# Reshaping a minibinder against a mannitol phosphotransferase IIA component

The surface this binder covers is a patch of helices and loops on the mannitol-specific phosphotransferase enzyme IIA component of Erysipelothrix larvae, where hydrophobic side chains lie among polar and charged ones. The 65-residue minibinder meets it with a helix, the loop that follows, and several strands. Nothing here is measured in a lab: every structure and every outcome is a computed prediction.

Target sequence: MEMEITFQDIELNMAFQTKEDSIRYAGRKLVERGYVVEPYIETMIQRDILTTTYIGNGVAIPHGTDEARDFILKSGIVVLQVPQGIEYNGECATVIFGIAGKNNTHMDILSQIAIVCSNEDNVKRITNAESKEEIIQILNGK

Starting binder: QRRKKILKKLARILSIFLEDIDYDYELEFEGDTLYLIFTAKNGRTMTYEFVFNEDDELEIYVYYN

Each trial makes one or more swaps in the reference, meaning the best design so far. Swaps are always in the binder, and target residues are marked as such.

## Trial 1: L14N, F17V and L58I

The binder bearing L14N, F17V and L58I is predicted to engage the target far less tightly than the reference does. In the reference, helix residue L14 touches target A114, its neighbor F17 rests on target I61, I99 and L110, and strand residue L58 meets target I115. The variant has no reliable pose. Lost hydrophobic contact is a plausible cause, but the swaps cannot be judged separately.

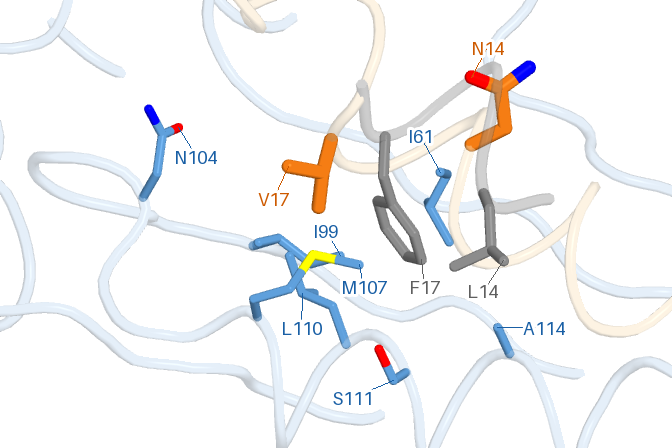
F17V and L14N, laid onto the reference pose near target I61, I99, L110 and A114, with old side chains gray, new ones orange and target residues blue. Here and below, any dashes link polar atoms that lie close in one sampled model; the text counts only contacts that most of the models share.

## Trial 2: F17Y and F38M

Together, F17Y and F38M are expected to leave binding about as is. Tyrosine keeps target I99 and L110, gives up I61, and reaches target H63, M107 and H106, hydrogen bonding to the last. On the second strand, M38 contacts target M107 just as F38 does. The new contacts bring no net gain, so the reference stays.

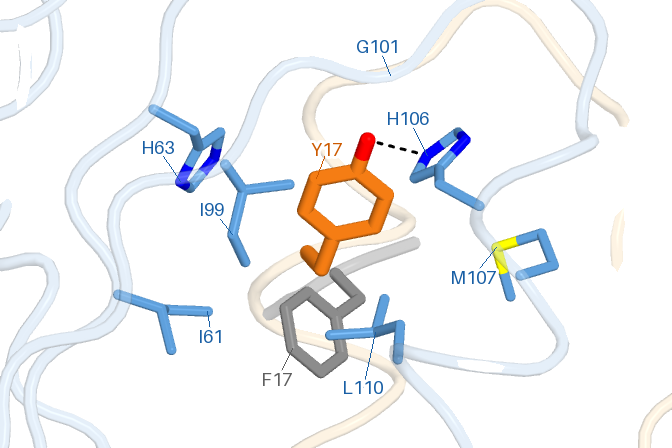
F17Y among target I61, H63, I99, H106, M107 and L110.

## Trial 3: R2M and L14M

Here is the call for R2M with L14M: predicted binding is down. Near the start of the helix, R2 only grazes target N119, while L14 sits against target A114. The variant cannot be placed with confidence, so contacts do not explain the loss.

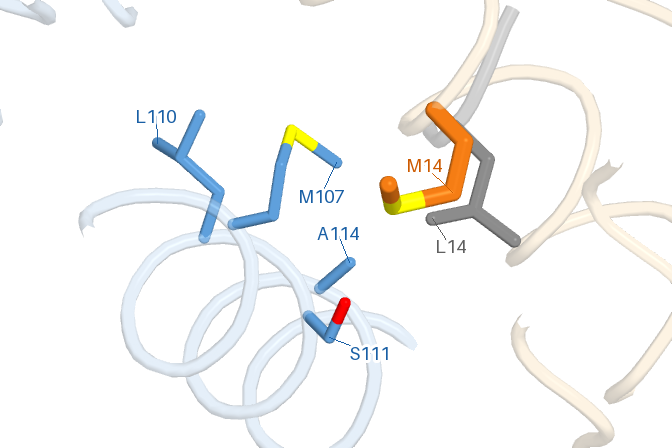
L14M near target M107, L110, S111 and A114.

## Trial 4: L36Y and L58Y

For the variant with L36Y and L58Y, we'd expect binding to be much weaker than the reference's. These strand leucines lie by target M107 and I115 respectively, the first only brushing its partner. No dependable pose emerges. The larger, partly polar rings may crowd the interface or the binder's own core.

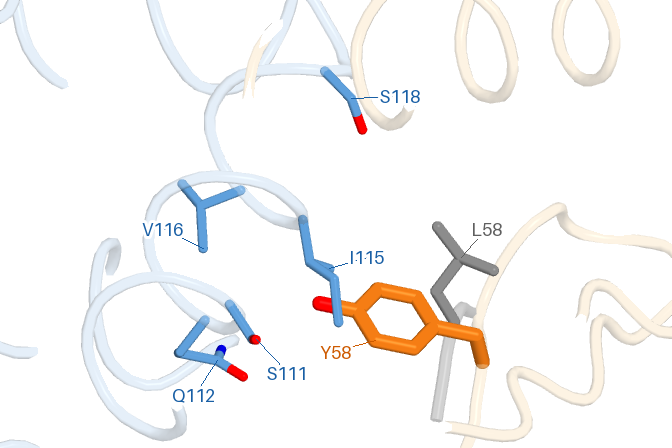
L58Y, laid onto the reference pose near target S111, Q112 and I115.

## Trial 5: Y23D, Y48F and L58Q

Introduced into the reference, Y23D, Y48F and L58Q produce a large predicted loss in binding. Loop residue Y23 skims target N104, strand residue Y48 hydrogen bonds to target D108, and L58 covers target I115. Phenylalanine lacks the hydroxyl for that bond, and glutamine is a polar partner for an isoleucine. Either could matter, but the variant's placement is too uncertain to tell.

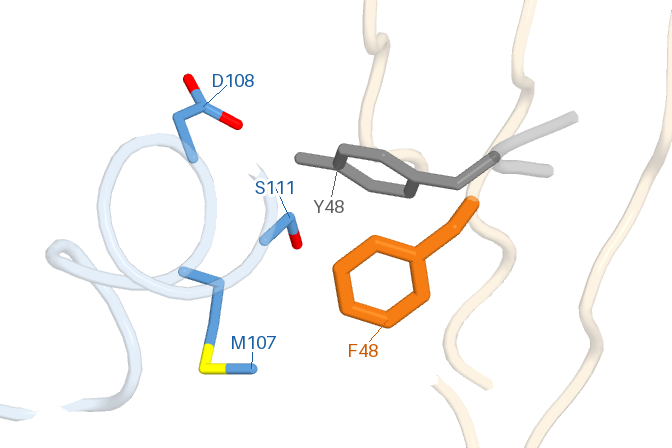
Y48F near target M107, D108 and S111.

## Trial 6: F17Y

The binder with F17Y alone is predicted to outbind the reference by a wide margin. The ring keeps target L110 and trades target I61 and I99 for H63 and H106. Tyrosine plausibly suits this spot because it offers an aromatic face to the leucine and a polar tip near the histidines.

The pose also shifts. Binder I6 gains target I115 as L10 leaves it, and binder K9 moves from target N57 to A114 and a hydrogen bond with the I55 backbone. Comparison with trial 2 suggests that F38M cancels the benefit there. F17Y is carried forward in the new reference.

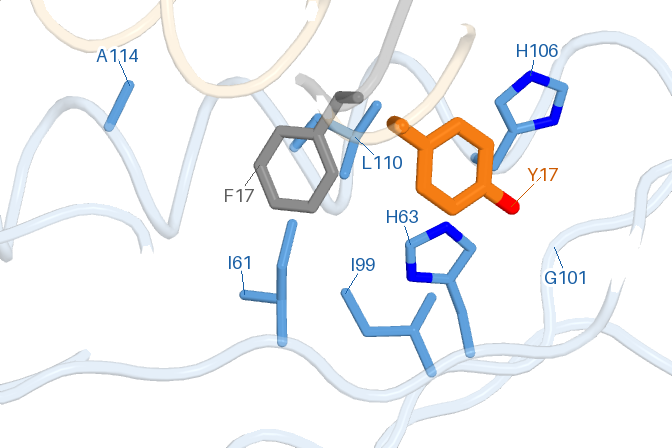
F17Y among target I61, H63, I99, H106 and L110.

## Trial 7: Y17Q, E19N and D20L

The binder bearing Y17Q, E19N and D20L is modelled as holding the target much less tightly than the reference does. Glutamine retains target L110 but loses both histidines. In the loop, N19 gives up E19's contacts with target R47 and T51. D20 touches target T65 and hydrogen bonds to the backbone of target D66, whereas L20 merely grazes D66. All three positions lose contact, so the blame may be shared.

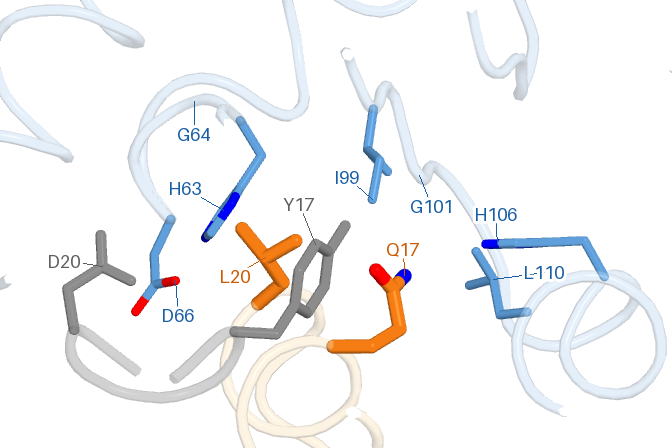
Y17Q and D20L near target H63, D66, H106 and L110.

## Trial 8: I6V

I6V is expected to leave binding essentially unchanged. Early in the helix, either side chain rests on target I115, so a smaller branched hydrophobe seems sufficient. The reference keeps I6.

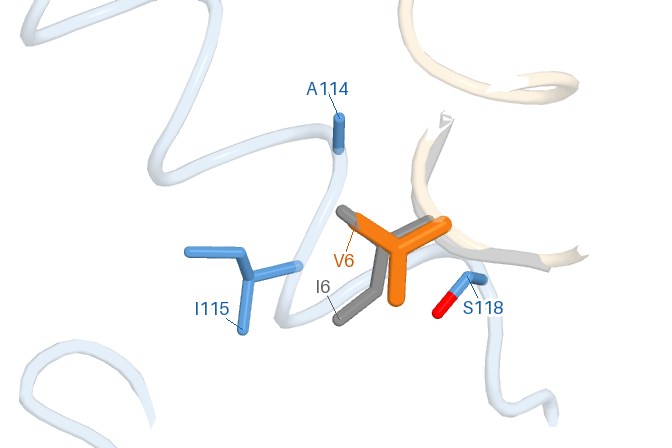
I6V beside target A114, I115 and S118.

## Trial 9: L36K

For L36K, the call is that predicted binding is sharply down. In the current pose, strand residue L36 lies against target M107, which lysine hardly reaches. Binder R12 also loses its hydrogen bond to the target I55 backbone, and E19 leaves target R47. This lone swap suggests that a charge fits poorly in this hydrophobic spot.

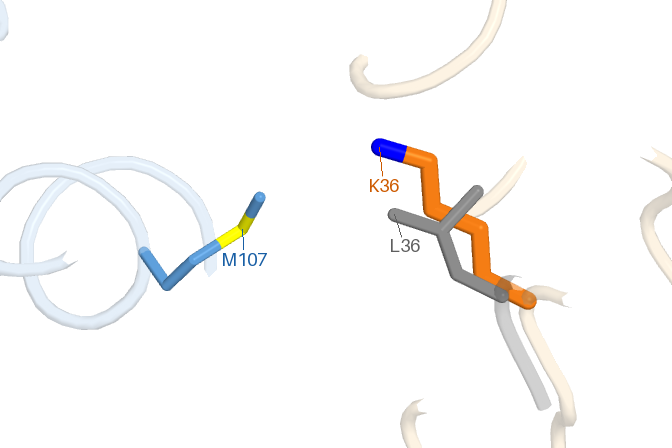
L36K beside target M107.

## Trial 10: Y17S

For the Y17S variant, we'd expect far weaker binding than the reference's. No trustworthy pose remains. Serine keeps a hydroxyl but lacks the ring that spans target H63, H106 and L110, which suggests that tyrosine's size and aromatic surface are needed.

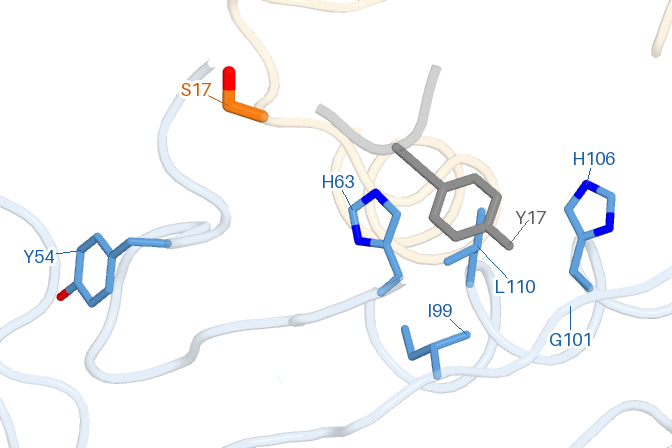
Y17S, laid onto the reference pose near target H63, I99, H106 and L110.

## Trial 11: R12L and L58I

Adding R12L and L58I to the reference produces a steep drop in computed binding. Helix residue R12 hydrogen bonds to the backbone of target Y54 and I55. Leucine's side chain cannot do this and finds no lasting partner. I58 still touches target I115, but the pose shifts, and binder K9 loses its own bond to the target I55 backbone. Losing these anchors may explain the drop, though L58I could contribute.

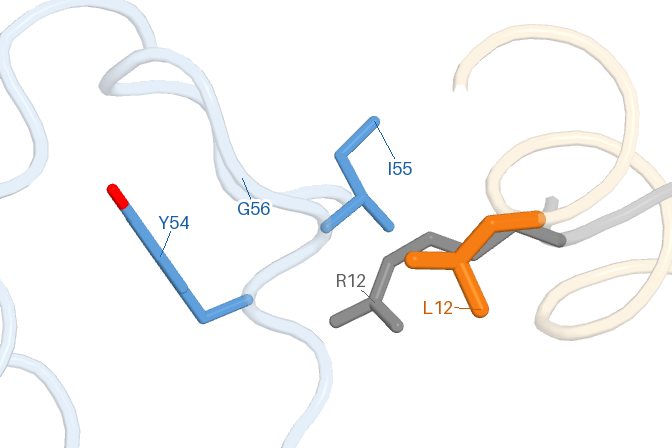
R12L beside target Y54, I55 and G56.

## Trial 12: K5D, R12K and L14V

The binder with K5D, R12K and L14V is predicted to outbind the reference. All three sit in the helix. Position 5 grazes target S118 before and after. K12 stays against target I55 without arginine's backbone bonds, and V14 only brushes target L110, where L14 lies on target M107.

These contacts do not explain the gain. They do show that arginine's bonds are dispensable here, so a long, positively charged side chain may be what position 12 needs. All three swaps join the reference.

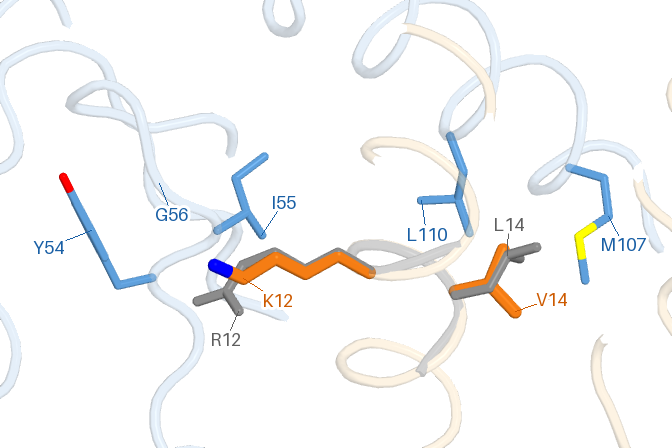
R12K and L14V near target Y54, I55, M107 and L110.

## Trial 13: D5E, I13L and Y17V

The binder bearing D5E, I13L and Y17V is predicted to grip the target far more loosely than the reference does. Along the helix, D5 skims target S118, I13 nestles among target I55, L110, I113 and A114, and Y17 meets target H63, I99, H106 and L110. The variant has no credible pose. Removing the ring is the likeliest cause, given Y17S, but is not isolated here.

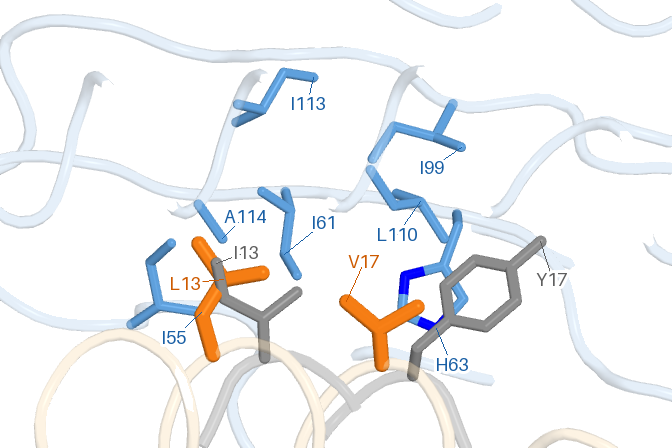
I13L and Y17V near target I55, H63, I99, L110 and A114.

## Trial 14: L10I, K12L and E19W

L10I, K12L and E19W are together expected to weaken binding greatly. In the helix, I10 keeps target A114 but exchanges L110 for I115, and L12 loses hold of target I55. In the loop, W19 adds target L50 to the R47 and T51 contacts, yet removes a negative charge beside that arginine. The pose shifts, leaving binder D20 close to the like-charged target D66. As in trial 11, leucine at 12 accompanies a loss without being proven its cause.

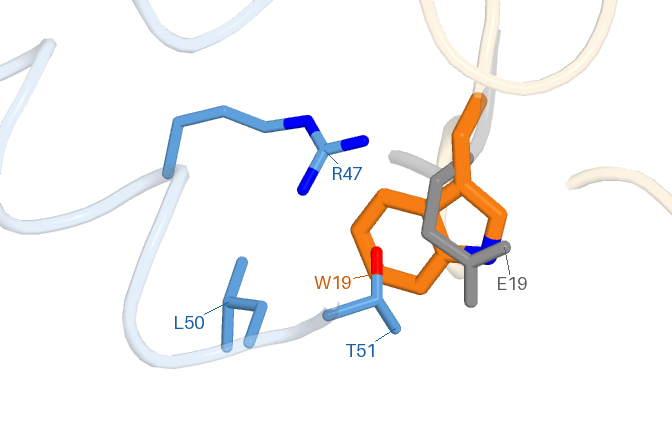
E19W beside target R47, L50 and T51.

## Trial 15: K9F and I13A

The call for K9F with I13A: predicted binding is up. Phenylalanine forfeits lysine's hydrogen bond to the target I55 backbone, but keeps target A114, C117 and S118 and spreads across target I55, G56 and N57. One helical turn away, A13 retains only target I55. Elsewhere, binder I6, L10 and L18 gain target A114, S111 and M107 respectively.

The small alanine may make room for the ring and let the helix settle, although neither swap is tested alone. Both enter the reference.

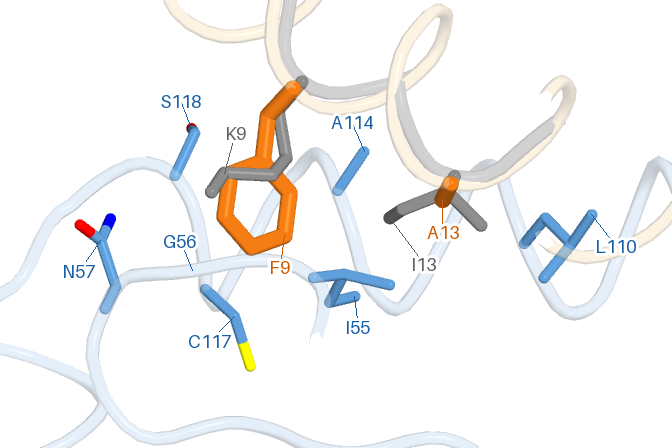
K9F and I13A among target I55, G56, N57, A114, C117 and S118.

## Trial 16: Y48F, F50Y and L58Y

For the variant with Y48F, F50Y and L58Y, we'd expect binding to fall well short of the reference's. All three are strand positions. F48 keeps target M107 and adds S111, but loses Y48's hydrogen bond to target N104. Y50 moves from target M107 to I115, which position 58 still touches. In the helix, L10 and L18 lose target L110 and M107. Rearranged packing or the missing bond may outweigh a new hydrogen bond from Y17 to target H106.

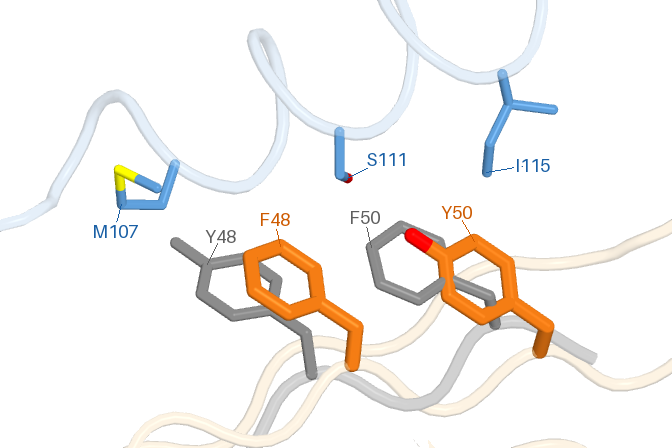
Y48F and F50Y near target M107, S111 and I115, with the old binder laid onto the new pose.

## The resulting design

The best design comes from trial 15 and carries K5D, K9F, R12K, I13A, L14V and F17Y. Its interface is modelled with confidence, and it is predicted to bind far better than the start.

Final binder: QRRKDILKFLAKAVSIYLEDIDYDYELEFEGDTLYLIFTAKNGRTMTYEFVFNEDDELEIYVYYN

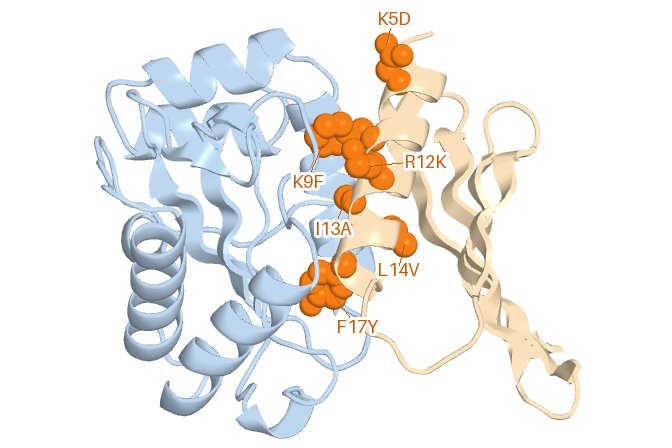
The whole complex, with the target pale blue, the binder pale orange and side chains that differ from the start as orange spheres.

## What this target wants

The predictions favor a helix carrying two aromatic anchors. The best supported is tyrosine at 17, between target H63 and H106 and hydrophobic target I61, I99 and L110. The other is phenylalanine at 9, paired with alanine at 13, bridging target I55 and A114. Around them, hydrophobic I6, L10, I16 and L18 cover the patch, and valine is tolerated at 6.

At the edge, the predictions favor lysine or arginine at 12 by target I55, and retaining E19 by target R47 and D20 by the target D66 backbone. On the strands, they favor L36, F50 and I60 around target M107, L58 on target I115, and Y48 with its hydroxyl toward target N104.

The clearest things to avoid are losing the ring at 17, placing lysine at 36, and combining F38M with F17Y. Leucine at 12, phenylalanine at 48 and replacements for L58 also accompany predicted losses, though only ever alongside other swaps.